# Mutating a minibinder against thymidylate kinase

The target is thymidylate kinase from Chrysiogenaceae.

Target sequence: MNGRFISFEGPDGAGKTTQLSLLSRYLDDRDILHHCTREPGGTPGAEAIRNLIFDSRHNLVPRAELLLFAAARAQHVEERIMPLLEKGIWVLCDRFTLSTLVYQGYGRGLDRELIGQLNAIATCGLAPHMQLVLDVEAEAGQNRVQQRLENNNSFDALSEDFHRRVVAGFREVASHDAHCRLIDGSRNPEQVHGSIVAALHEGGLLDG

Starting binder: MHFSVYEMIAILRRAAEALEAGDDDFSDEEMAELKAAYEQSLYMLSFPGDDGEDDHPLLRELRREQERFLRALAAR

Predicted starting complex, target first:
Amino acid sequence: MNGRFISFEGPDGAGKTTQLSLLSRYLDDRDILHHCTREPGGTPGAEAIRNLIFDSRHNLVPRAELLLFAAARAQHVEERIMPLLEKGIWVLCDRFTLSTLVYQGYGRGLDRELIGQLNAIATCGLAPHMQLVLDVEAEAGQNRVQQRLENNNSFDALSEDFHRRVVAGFREVASHDAHCRLIDGSRNPEQVHGSIVAALHEGGLLDG
Amino acid sequence: MHFSVYEMIAILRRAAEALEAGDDDFSDEEMAELKAAYEQSLYMLSFPGDDGEDDHPLLRELRREQERFLRALAAR
């Protein structure tokens, strides 16, 4: 008997943490055993790798950094995620393979075919039953920064380009994967939660 | 361009200090470096820690310097 593996993806400010907590509470109310986790990290070994990425006194070249993300994922999948699923326990994960493709690929310009190969190696064939991609308007997350920058055209492009690439990247990857559900994250938290529950029912992951 | 967290902190700090001193005359090379560091800092700060907090001291320092830079920019 296998549990369900659900990942939460999307740009910063899309509400992933809130929605993961709301779904966790929803599952608690129904006596559905589950474990909440996040990447990079989720096990002692994966956390050590996460710390290496962030506490590098030396400049890690982008390919080396990408390999460390993949290593953390491999540790997390094998030590924690897969064993929980085999015990019938759901896993709710804040960020997974789409985040690497979007942030390192679309956002940072790393080779997407390489990223796909590394994701396949790291996951060892595991895929989420559903990937919940919380969508936001590209401009919505930028309004506060744009207001701060409106008086200086030299700096206007600093905040917009990366965020726009990330938002567009998540929309693009979601459109090509039958296991992805693009969720309108701009609504109030309860409405977004309702959309998530509806998506889980529609995907056959919830009874009744 | 690709930076260590230490380098991102240094670049953002230098930019904030210049702006606080009223000096916004950045060369094309300095602007390219700043843009790359700023974008990399957004990416670095996008990965969740436990309870949504920056749980690494260098990431906390990076966030402080990024916010200082944004404040200095907004105050112009």

All structures and binding effects described here come from computation rather than measurement.

## 1. L34Y and K35R

With L34Y and K35R, the predicted complex appears as stable as the starting design, which remains the current lead. In the binder's second helix, Tyr34 rests against target Phe155 as leucine did. Arg35 keeps lysine's contact with target Leu158 but drops the salt bridge to target Asp161, suggesting that this bridge is dispensable.

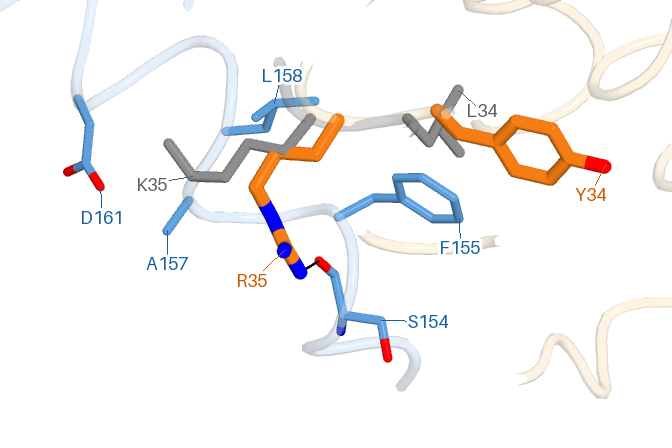
L34Y and K35R near target Phe155, Leu158 and Asp161, with old side chains gray, new ones orange and target residues blue. Only one of the repeated predictions is pictured each time, with dashes for its possible hydrogen bonds; the text goes by what most predictions agree on, which may be fewer bonds.

## 2. F3I

Carrying F3I, the binder is predicted to bind like the current lead, which stays. Either side chain at this N-terminal loop position only grazes target Asn59, so there is probably little to gain or lose.

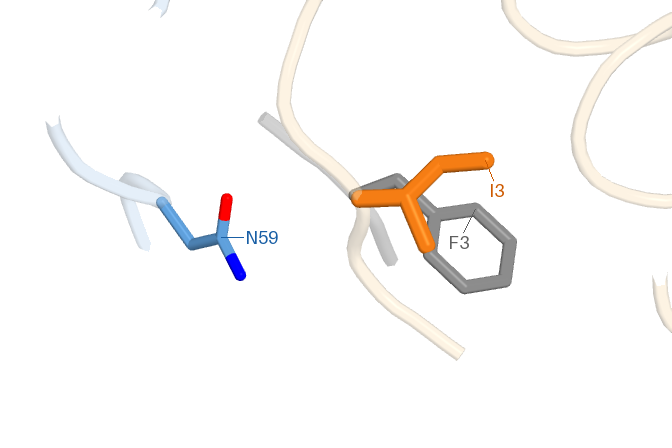
F3I beside target Asn59.

## 3. S4T and S46D

S4T with S46D seems to hurt predicted binding, and the pair is dropped. Binder Thr4 meets target Asn59, which serine hardly reached. In the second helix, Asp46 keeps serine's backbone hydrogen bond to target Arg95 and adds a hydrogen bond to target Tyr103, but brings negative charge beside target Asp12. Repulsion may contribute, though neither mutation is isolated.

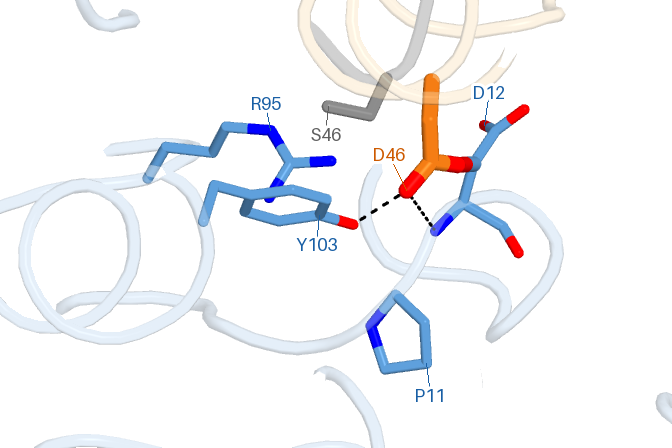
S46D among target Asp12, Arg95 and Tyr103.

## 4. M44Q and H56E

The candidate with M44Q and H56E is likely on par with the current lead in computed affinity, and is not kept. Binder Met44 and His56 both lay against target Phe54, and neither replacement does. Gln44 finds no lasting partner, while Glu56 hydrogen-bonds to target Ser56, near the like charge of target Asp55. The binder shifts, and its new contacts may offset the losses.

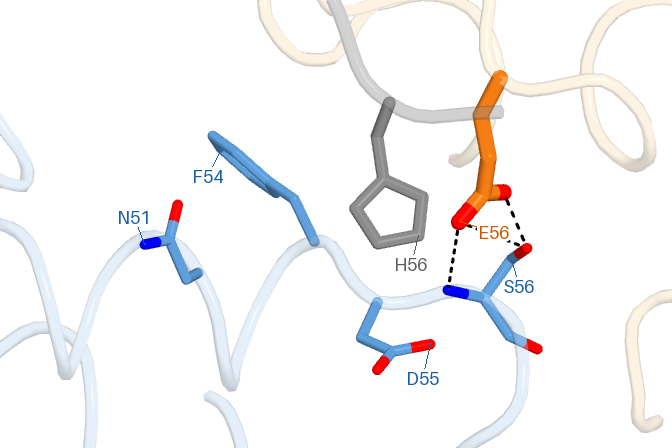
H56E near target Asn51, Phe54, Asp55 and Ser56.

## 5. S4I

S4I probably brings a loss in predicted affinity and is set aside. Isoleucine makes fuller contact with target Asn59, but binder His2 loses its backbone hydrogen bond to that residue, and binder Val5 leaves target Phe54. A branched side chain may disturb how the N-terminal loop sits, which would also fit the threonine candidate.

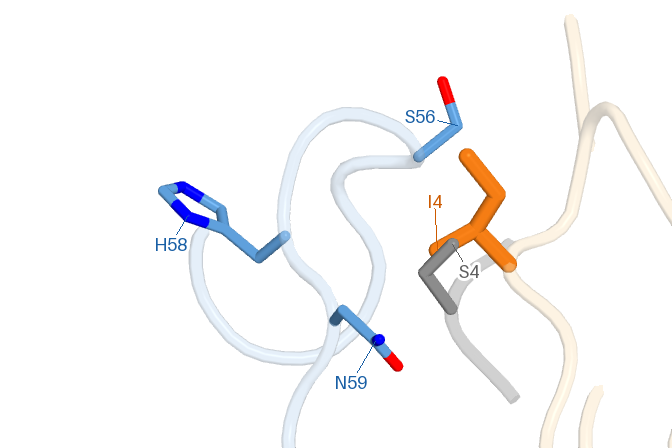
S4I alongside target Ser56, His58 and Asn59.

## 6. L73M

L73M is predicted to be affinity-neutral, so the current lead stands. In the binder's third helix, methionine retains contact with target Phe155, gives up target Leu149 and gains a backbone hydrogen bond to target Arg148. Either hydrophobic side chain appears adequate.

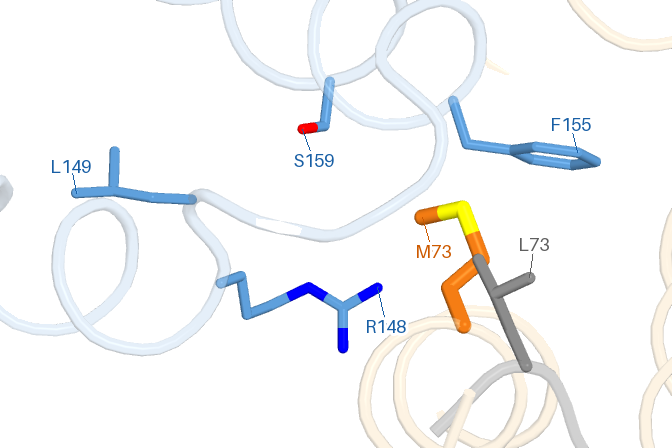
L73M with target Arg148, Leu149 and Phe155.

## 7. L58E

With L58E, the modelled complex appears more stable, and this candidate becomes the current lead. In the third helix, leucine lay against target Asp55, whereas glutamate contacts target Ser56. Elsewhere, binder Phe47 gains target Tyr103 and binder Tyr38 gains target Leu149, while other contacts disappear. These scattered changes offer no clear explanation for the improvement.

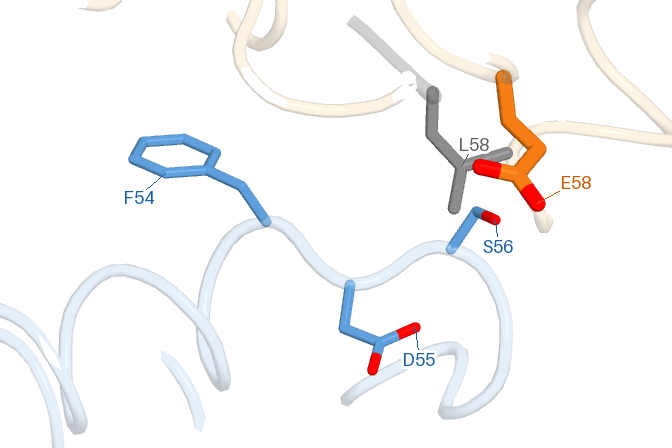
L58E near target Phe54, Asp55 and Ser56.

## 8. S4A and S46D

Carrying S4A and S46D, the binder is expected to bind far worse than the current lead, and both are discarded. Binder Ala4 adds a backbone hydrogen bond to target Asn59. Asp46 hydrogen-bonds to target Tyr103 and the backbone of target Asp12, but sits near the latter's charge and loses the backbone bond to target Arg95. Binder Phe47 also loses its backbone bond to target Arg50, so the second helix may be poorly seated.

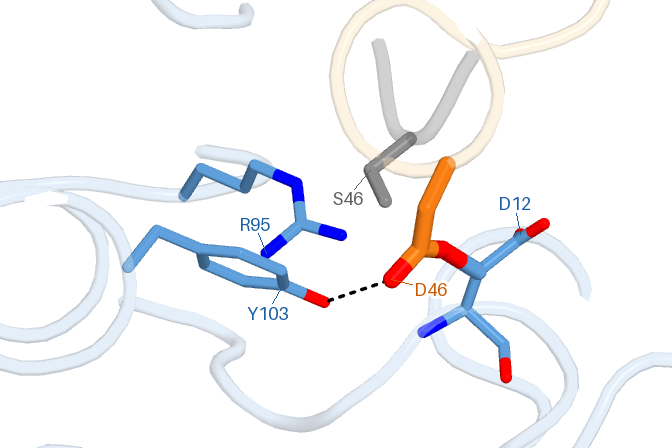
S46D with target Asp12, Arg95 and Tyr103.

## 9. R76D

R76D seems to hurt predicted binding badly and is not kept. The binder's C-terminal arginine only brushed target Asn152, and aspartate has no persistent partner. Nearby, binder Ala74 loses target Arg148. The charge reversal may act indirectly, but the local contacts do not account for so large an effect.

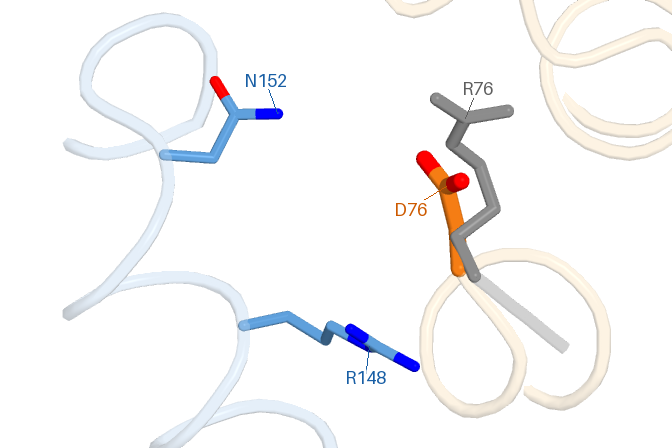
R76D near target Arg148 and Asn152.

## 10. S46T

The S46T candidate is likely much looser than the current lead in the model, and is dropped. Threonine still touches target Tyr103, but the backbone hydrogen bond to target Arg95 goes, as does the one from binder Phe47 to target Arg50. Candidate 8 lost both too, suggesting that backbone placement matters here and that threonine's extra methyl group upsets it.

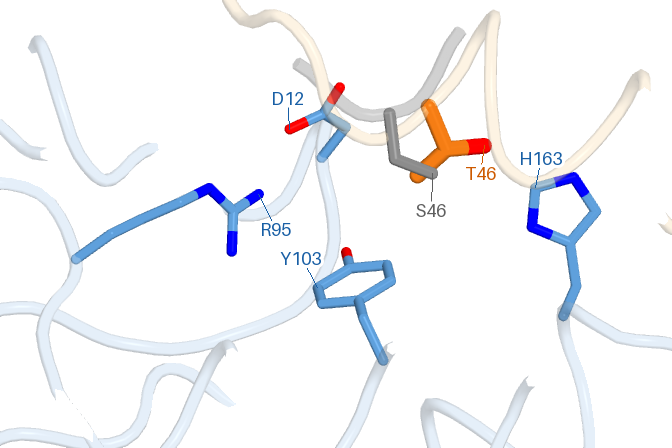
S46T among target Asp12, Arg95 and Tyr103.

## 11. L42F

L42F probably causes a large loss in predicted affinity, leaving the current lead in place. Leu42, in the binder's second helix, nestles against target Phe162 and His163. With phenylalanine, the binder cannot be placed reliably, so there are no new contacts to interpret. A rigid ring may fit this space poorly.

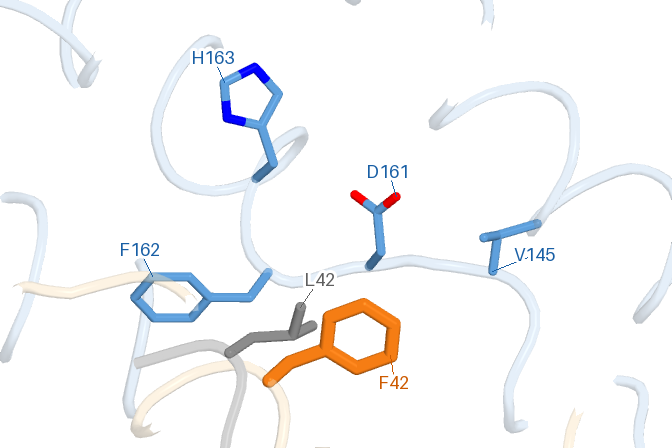
L42F near target Phe162 and His163.

## 12. F3E and Y38R

F3E with Y38R is predicted to be strongly affinity-reducing and is set aside. Binder Glu3 remains marginal to target Asn59. In the second helix, Arg38 exchanges tyrosine's contacts with target Leu149 and Leu158 for a salt bridge to target Glu160, and binder Leu34 loses target Phe155. Lost hydrophobic packing is a plausible cause, although a contribution from F3E cannot be excluded.

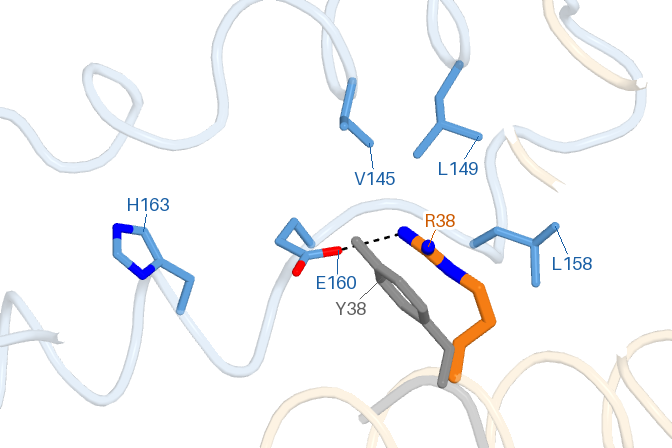
Y38R with target Leu149, Leu158 and Glu160.

## 13. S46D and P48L

With S46D and P48L, the predicted complex appears more stable, making this the current lead. Binder Leu48 keeps proline's backbone hydrogen bond to target Arg50 and now reaches target Pro40, Phe54 and Phe69, a hydrophobic patch well suited to leucine. The binder shifts. Asp46 retains the backbone bond to target Arg95 and adds hydrogen bonds to target Tyr103 and the backbone of target Asp12, despite the like charge.

Both earlier S46D candidates fared worse, so Leu48 may drive the gain or allow aspartate to fit. P48L is never tested alone.

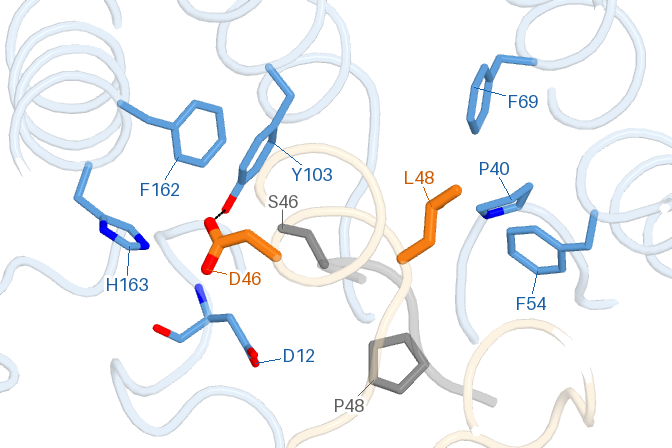
S46D and P48L among target Asp12, Pro40, Phe54, Phe69 and Tyr103.

## 14. L42W

Carrying L42W, the binder is predicted to bind worse than the current lead, which stays. Tryptophan keeps target Phe162 but trades target Ser159 for Gln142, and binder Tyr38 loses its hydrogen bond to target Ser159. As with phenylalanine, an aromatic ring seems to suit this position less well than leucine.

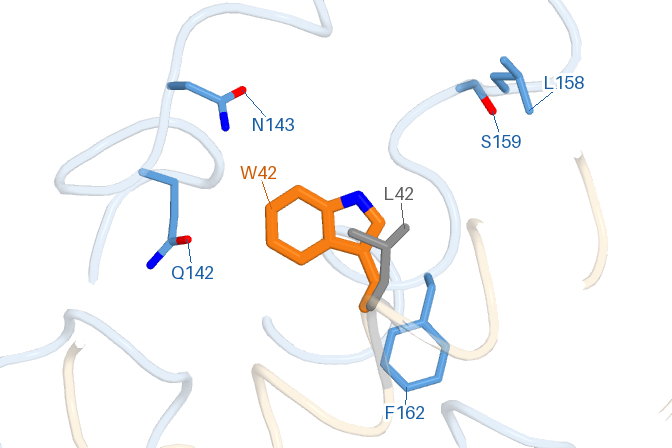
L42W near target Gln142, Ser159 and Phe162.

## 15. S4A and E58L

S4A with E58L seems to help predicted binding, and the candidate becomes the current lead. Binder Ala4 touches target Asn59 more lightly than serine did. Restoring binder Leu58 removes glutamate's hydrogen bond to target Ser56 and leaves only glancing contacts. Elsewhere, binder Tyr6 gains target Arg57 and binder Tyr43 gains target Glu65. The mutated residues' own contacts do not explain the gain, and neither can be credited separately.

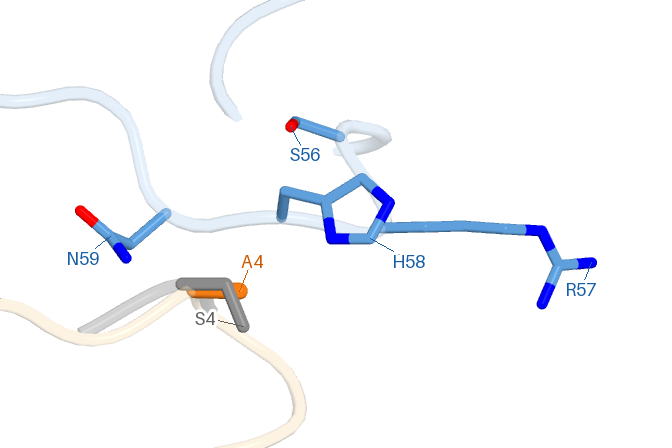
S4A beside target Ser56, Arg57, His58 and Asn59.

## 16. E7Y and F47V

The candidate with E7Y and F47V is likely looser than the current lead by prediction, and is not kept. Position 7, in the binder's first helix, stays peripheral with either side chain. Binder Val47 keeps target Phe69, Tyr103 and the backbone bond to target Arg95, but no longer reaches target Ser99 or Gln104. Valine may underfill this pocket, though the mutations are not separated.

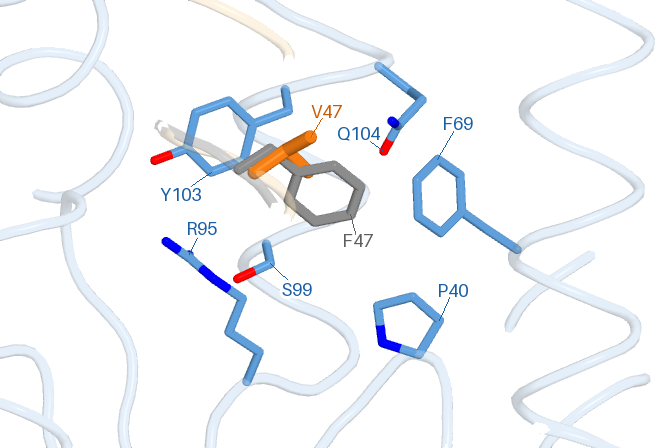
F47V among target Phe69, Arg95, Ser99, Tyr103 and Gln104.

## The final design

Candidate 15 is the best overall, with a confidently modelled interface and far better predicted binding than the start. It carries S4A, S46D and P48L, with position 58 back to leucine.

Final binder: MHFAVYEMIAILRRAAEALEAGDDDFSDEEMAELKAAYEQSLYMLDFLGDDGEDDHPLLRELRREQERFLRALAAR

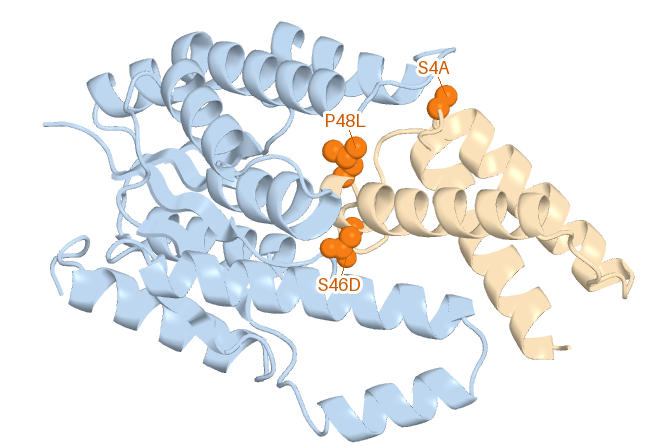
The final complex, with the target pale blue, the binder pale orange and side chains that differ from the start as orange spheres.

## What this target wants

The predictions favor an interface built on the binder's second helix. They favor leucine at 42 against target Phe162, and keeping the large ring of Phe47 near target Phe69 and Tyr103. Leucine at 48 covers target Pro40, Phe54 and Phe69, and aspartate at 46 is favored only alongside it. The better designs preserve backbone hydrogen bonds from this stretch to target Arg95 and Arg50. Binder Tyr43, never varied, hydrogen-bonds to target Glu65 and Gln104.

Target Phe155 and Leu158 form another hydrophobic surface, covered by binder positions including 31, 34, 38 and 73. The predictions tolerate tyrosine at 34 and methionine at 73, and favor keeping Tyr38. At the edges, they favor a small residue at 4 and show no consistent preference at 58.

They disfavor aromatic rings at 42, threonine at 46, isoleucine at 4 and aspartate at 76. Arginine at 38, valine at 47 and threonine at 4 also look unfavorable, although each appears only with a second mutation.